A lysine flanked by glycines, on a loop beside helices rich in charged side chains, is the landmark of this site on 6,7-dimethyl-8-ribityllumazine synthase from Agaricomycotina. Our design against it is a 65-residue minibinder. Every structure and binding effect here is computed rather than measured, however believable it looks.

Target: MSDPTIKGLPPPPKSYDGSGLRIAIVHARWNDAVIKALLDGTVRKLKEQGVKEENIVVKSVPGSYELPFACKQLIEGGKTQSANAAPSMLASTTNLLSLIDSSAGSADRPATPAQSASKPSGSAPTASTAPFDAIIAIGCLIKGSTMHFEYICDAVTHGLMRVQLDTGTPVVFGVLTALTDEQALQRAGIGKGESKGHNHGEDWALAAVELSAQTAEWSKGVL

Starting binder: RNFTYELLQETEKYKIFQQKDNDDDSTGYKYIFYDKEDGEEYSAYTYKDMKYSDDTIKILVKILV

Structure prediction before any mutation:
Amino acid sequence: MSDPTIKGLPPPPKSYDGSGLRIAIVHARWNDAVIKALLDGTVRKLKEQGVKEENIVVKSVPGSYELPFACKQLIEGGKTQSANAAPSMLASTTNLLSLIDSSAGSADRPATPAQSASKPSGSAPTASTAPFDAIIAIGCLIKGSTMHFEYICDAVTHGLMRVQLDTGTPVVFGVLTALTDEQALQRAGIGKGESKGHNHGEDWALAAVELSAQTAEWSKGVL
Amino acid sequence: RNFTYELLQETEKYKIFQQKDNDDDSTGYKYIFYDKEDGEEYSAYTYKDMKYSDDTIKILVKILV
Repeated sequence: MSDPTIKGLPPPPKSYDGSGLRIAIVHARWNDAVIKALLDGTVRKLKEQGVKEENIVVKSVPGSYELPFACKQLIEGGKTQSANAAPSMLASTTNLLSLIDSSAGSADRPATPAQSASKPSGSAPTASTAPFDAIIAIGCLIKGSTMHFEYICDAVTHGLMRVQLDTGTPVVFGVLTALTDEQALQRAGIGKGESKGHNHGEDWALAAVELSAQTAEWSKGVL
Repeated sequence: RNFTYELLQETEKYKIFQQKDNDDDSTGYKYIFYDKEDGEEYSAYTYKDMKYSDDTIKILVKILV
């Protein structure tokens, strides 16, 4: 009887175009052999789906426990980066008009620093500086001799779901929870003969593109 | 295609090569584990310029060879 977990995620029902998407990948560093292979499979598949290399941001964290926090920070960092790329001349004009209109108003407001806020230098709105359309969290947890494995798996799983729901940004669960080294390597496409599975990073890339495309439509009321 | 091959290790039981596709900067290193006893090849890949450490290579040898 085949192990159904070796199959990974089912393929999407149709092809989705990734060419306009900005995707972040954050990966743990423990279990290096598995992680580097998963990362390669994920990025290769993203590019096959049309995601441009300049629109893929890759960051690392020490271990899987750090993934939920890192995903949250990357989502917020992407929004900050996008805001810094936007023109700010309207804010300066509004402040100047407010000062002119309210000469009898509070004198405590600094007139100069807000109006002298630095403009985003030469940026144009592109996918490479847009907010992330999805995050892929990549980790590998292999069962040890204590309960630490189960507690960390639970914390990471719930933490990543919380980030996704709280931010509204898709967070793909790319965390392998394996019982043996061989099982984890198999899920990364490493193995001998018939024991070689496909690289699950490919499934995560497909999911990221699909969810990004669908949530963009849903957010506009296109169902 | 323009590939670079580097022999990383050879013993009586196996060889390990590291391959890089010089025409595609977006692909990683391909590590080829050749088992001399059965003549089979096993591969593992990295992302871009990432390389497996010596300790990771030892782990992969134990599992693949």

Each mutant is made from the running best and compared with it. That role first falls to the starting binder, which the modelling cannot place on the target with confidence.

What happens when binder loop residue Y52 gives up its ring, in Y52->M?

Prediction: Binding is reduced. Methionine is flexible and lacks tyrosine's hydroxyl, but neither version has a dependable pose, so contacts cannot explain the loss.

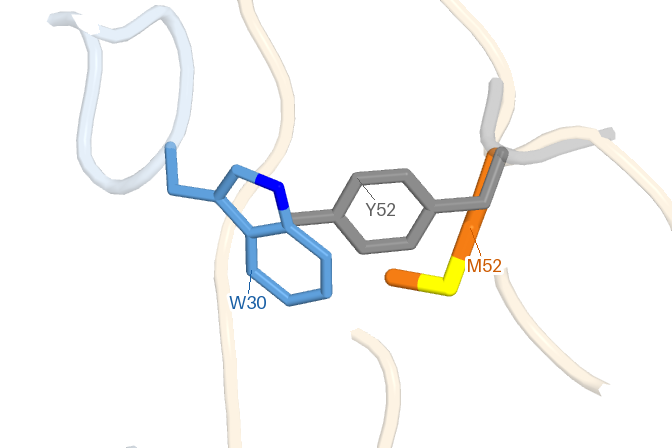
Y52->M near target W30, with the old side chain in gray, the new one in orange and target residues in blue. Only one of the repeated predictions is pictured each time, with dashes for its possible hydrogen bonds; the text follows the consensus of the predictions, so the two can differ.

How does an acid fare in the same loop, with Y47->D?

Prediction: The mutation is deleterious. A broad aromatic side chain becomes a short, charged one, and the binder's placement remains uncertain. We keep the tyrosine.

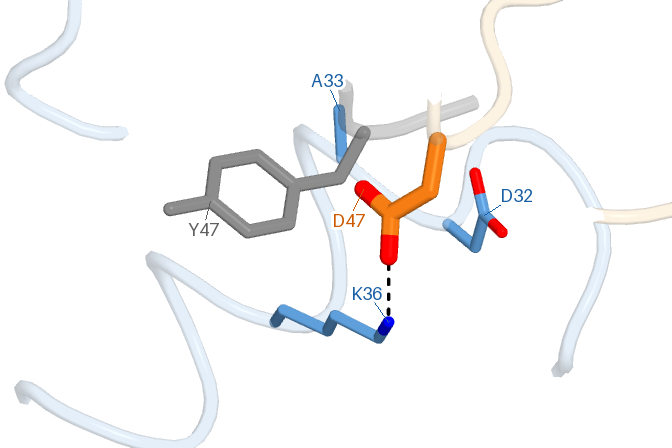
Y47->D with target D32, A33 and K36.

What about a positive charge next door, T46->K?

Prediction: This is a loss. Lysine is much longer than threonine, but with no reliable complex before or after, the cause is unclear.

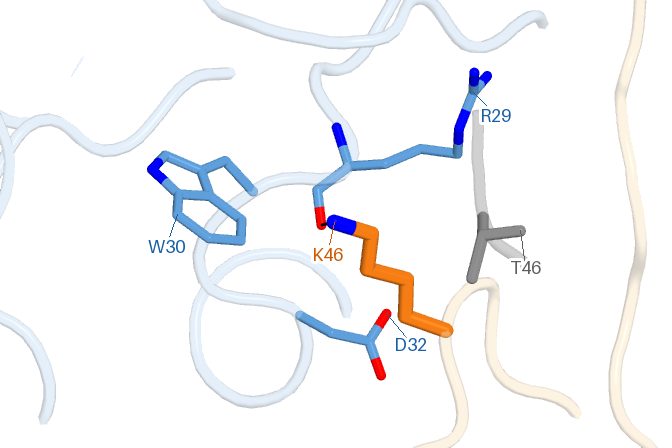
T46->K with target R29, W30 and D32.

What does I63->Y do in the binder's helix?

Prediction: Binding is essentially unchanged. A credible pose does appear, with the tyrosine hydrogen bonding to target D181 and resting against it and L185. Those contacts bring no overall advantage, so the starting binder stays.

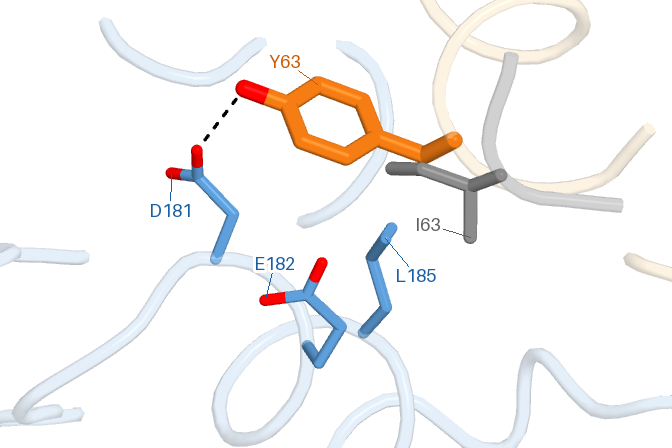
I63->Y with target D181, E182 and L185.

And Y45->H, on a binder strand?

Prediction: Binding is improved. The binder now has a well-defined position, with H45 lying against target D40. A smaller polar ring may suit this acidic helix surface better than tyrosine does. This mutant becomes the running best.

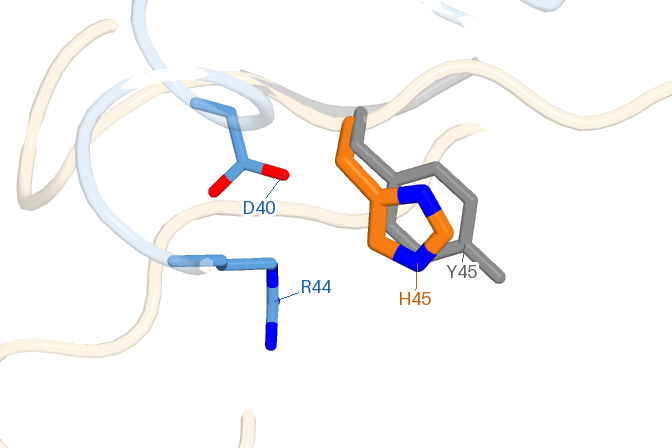
Y45->H with target D40 and R44.

What comes of combining E40->W, Y42->Q and K48->A?

Prediction: Binding is sharply reduced. In the running best, binder strand residues E40 and Y42 lean on the landmark lysine, target K192, and Y42 also hydrogen bonds to it. Binder loop residue K48 forms a salt bridge with target E53. The mutant changes all these partners and has no trustworthy pose, so no single mutation can be blamed.

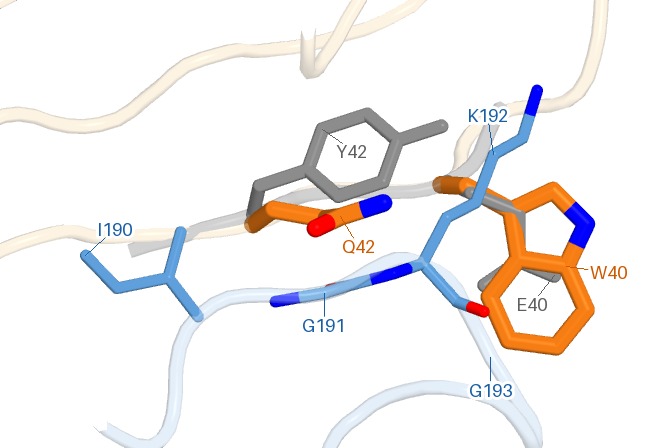
E40->W and Y42->Q with target I190, G191, K192 and G193.

What if the helix side chain shrinks, with I63->V?

Prediction: The change is neutral. Isoleucine touches target D181, E182 and L185, while the shorter valine reaches only L185. The hydrophobic contact with that leucine may be all this position needs to supply. I63 stays for now.

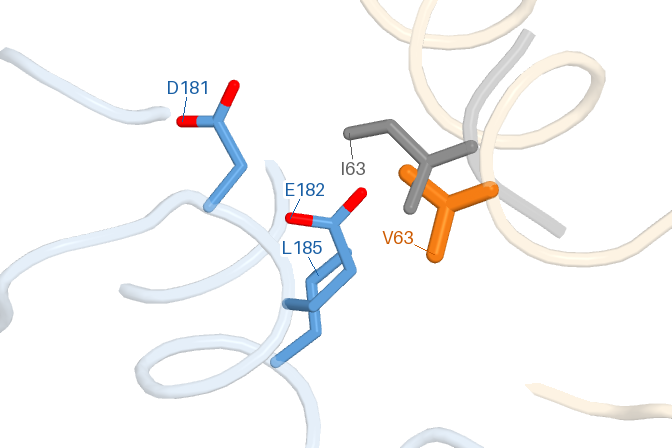
I63->V with target D181, E182 and L185.

How does K48->Y behave?

Prediction: It greatly diminishes binding. Tyrosine cannot replace the lysine's salt bridge to target E53, and the pose becomes unreliable. Because this mutation stands alone, it suggests that the charge pair helps hold the binder's loop on the target.

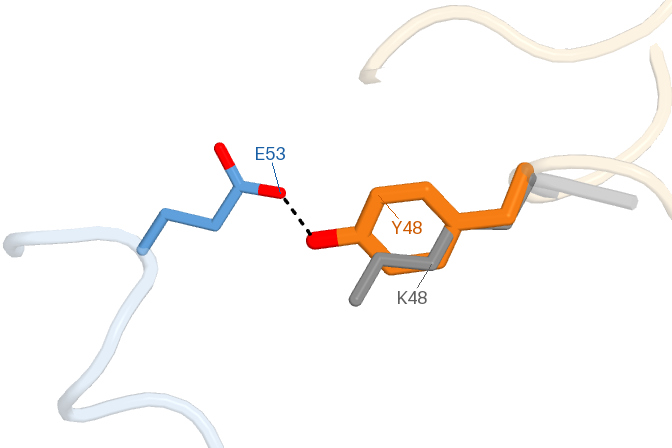
K48->Y with target E53.

What is the joint effect of H45->L, K51->W and T56->R?

Prediction: A large loss follows. Beforehand, binder H45 meets target D40, the backbone of loop residue K51 hydrogen bonds to target K36, and helix residue T56 hydrogen bonds to target D32 while nestling against A33. Afterwards, the binder cannot be placed with any assurance. Arginine may be too bulky for the spot threonine fills, but the effects cannot be separated.

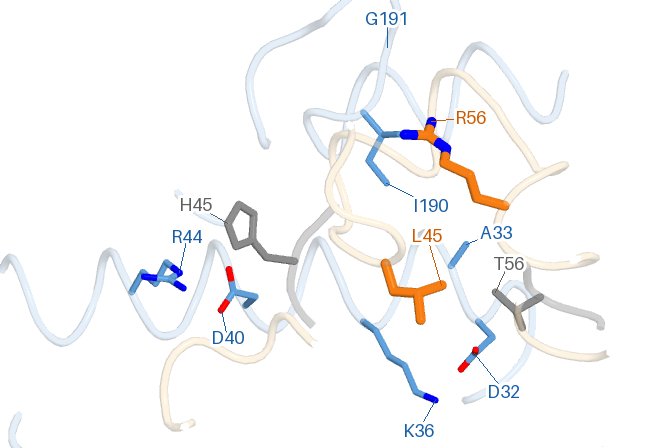
H45->L and T56->R with target D32, A33, K36, D40, R44, I190 and G191.

What does an acid do beside the target's lysine, in Y42->E?

Prediction: It is strongly deleterious. Glutamate might seem a natural partner for target K192, yet replacing the tyrosine that hydrogen bonds to it and lies along it leaves no convincing pose. The ring's broad surface probably matters more here than an opposite charge.

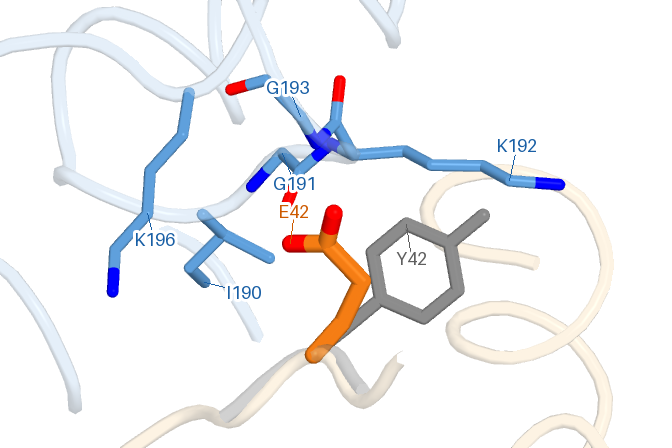
Y42->E with target I190, G191, K192, G193 and K196.

How does an amide compare with histidine, in H45->N?

Prediction: Binding stays about the same. Asparagine sits against target D40 as histidine does, which fits a position suited to a compact polar side chain. We keep H45.

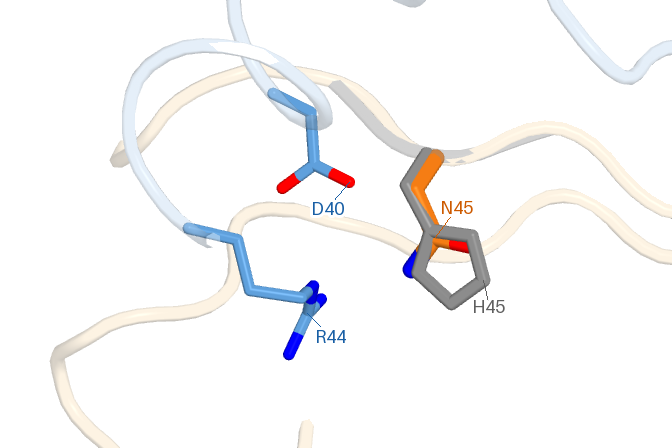
H45->N with target D40 and R44.

What about a branched side chain in the loop, Y52->I?

Prediction: The mutation diminishes binding. In the running best, Y52 spreads over target D32, A33 and K36 and hydrogen bonds to the backbone of A33. Isoleucine has no hydroxyl to offer, and the pose falls into doubt. Since methionine also brings a predicted loss here, hydrophobicity alone seems insufficient.

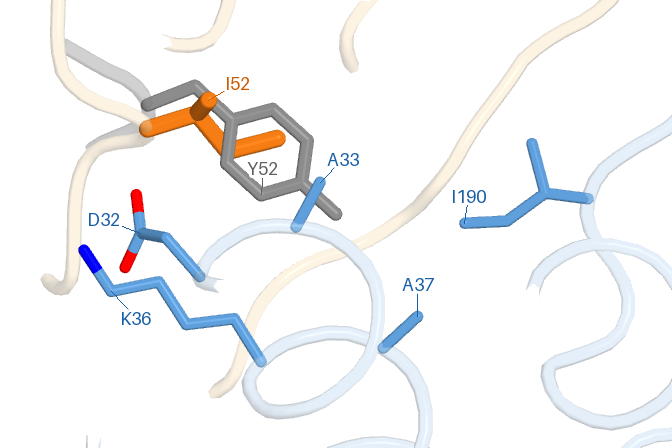
Y52->I with target D32, A33, K36, A37 and I190.

Where do Y42->F, H45->D and K51->V lead together?

Prediction: Binding falls steeply. The old residues contact target K192, D40 and K36, respectively, whereas the mutant has no settled placement. An aspartate facing target D40 could be repelled, but that is an inference, and the result says little about any one mutation.

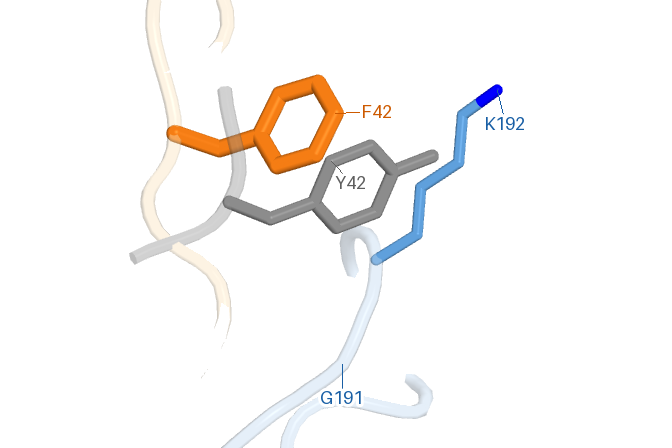
Y42->F with target G191 and K192.

What happens when the helix takes T56->S, L60->F and I63->V at once?

Prediction: The set is beneficial. S56 keeps threonine's hydrogen bond to target D32 and adds one to the backbone of A33, though it no longer packs against D32. F60 retains leucine's contacts with target A33 and L185 and extends to I190. V63 touches target E182 and L185 but lets go of D181.

Elsewhere, binder Y52 gains a hydrogen bond to the backbone of target A37. Binder D38 loses its salt bridge to target K192, Y42 loses its hydrogen bond to that lysine, and T46 parts from target K36. Fuller coverage of the hydrophobic patch may outweigh these costs, but only I63->V has been tested alone, with a neutral prediction. All three mutations enter the running best.

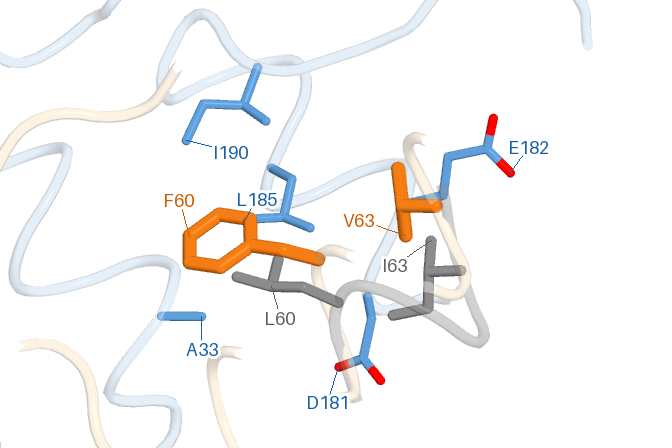
L60->F and I63->V with target A33, D181, E182, L185 and I190.

What does Y42->F do alone on this background?

Prediction: It gives a large gain. Y42 now only rests against target K192, whereas F42 covers I190, G191 and K192. Binder D35 and E40 also come into contact with the lysine, and D38 recovers its salt bridge. Shedding a hydroxyl that no longer bonds to the target may let the ring settle closer to the loop. The mutation is kept, and its earlier appearance shows how companions can obscure a change's value.

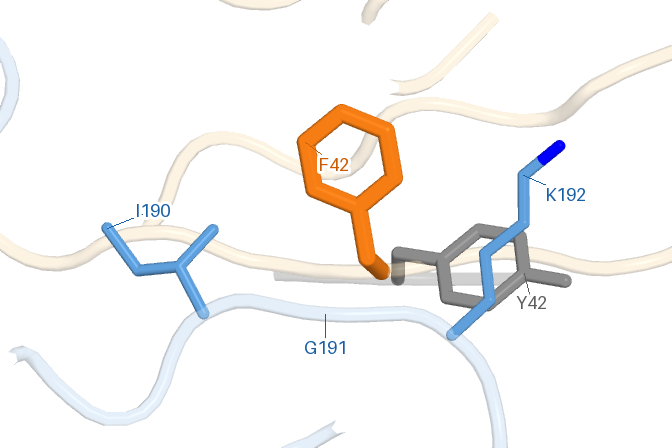
Y42->F with target I190, G191 and K192.

This mutant is the best overall, carrying Y42->F, Y45->H, T56->S, L60->F and I63->V. Its modelled interface is confident, and its predicted binding is far better than the starting binder's.

Final binder: RNFTYELLQETEKYKIFQQKDNDDDSTGYKYIFYDKEDGEEFSAHTYKDMKYSDDSIKIFVKVLV

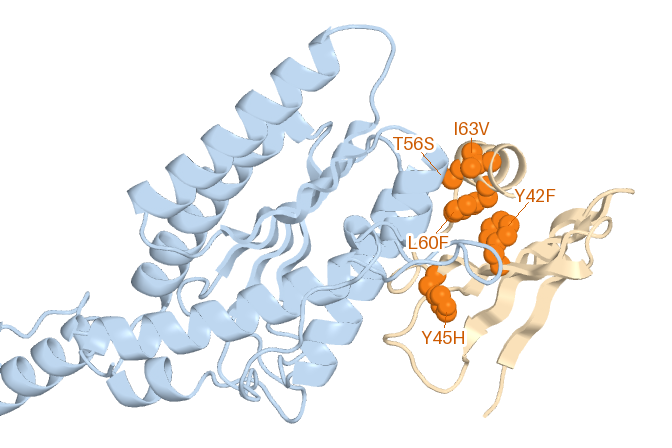
The final complex, with the target in pale blue, the binder in pale orange and side chains that differ from the start as orange spheres.

So what does this target want? At its I190–K192 loop, the predictions favor phenylalanine at binder position 42, with acidic D35 and D38 nearby to pair with the lysine. The adjoining patch of target A33, L185 and I190 takes hydrophobic helix residues: F60, supported by V63 and L64 against L185. Position 63 tolerates some variation in size.

Along the target helix running from D32 to R44, the predictions favor tyrosine at binder position 52 for packing and backbone hydrogen bonds, and histidine or asparagine at 45. A small hydroxyl-bearing residue at 56 fits beside target D32. Binder Y47 covers target L39, D40, V43 and V58 and hydrogen bonds to E53, which also pairs with the positive charge of binder K48.

The single changes to avoid, by these predictions, are an acid at binder position 42 or 47, lysine at 46, tyrosine in place of K48, and methionine or isoleucine in place of Y52.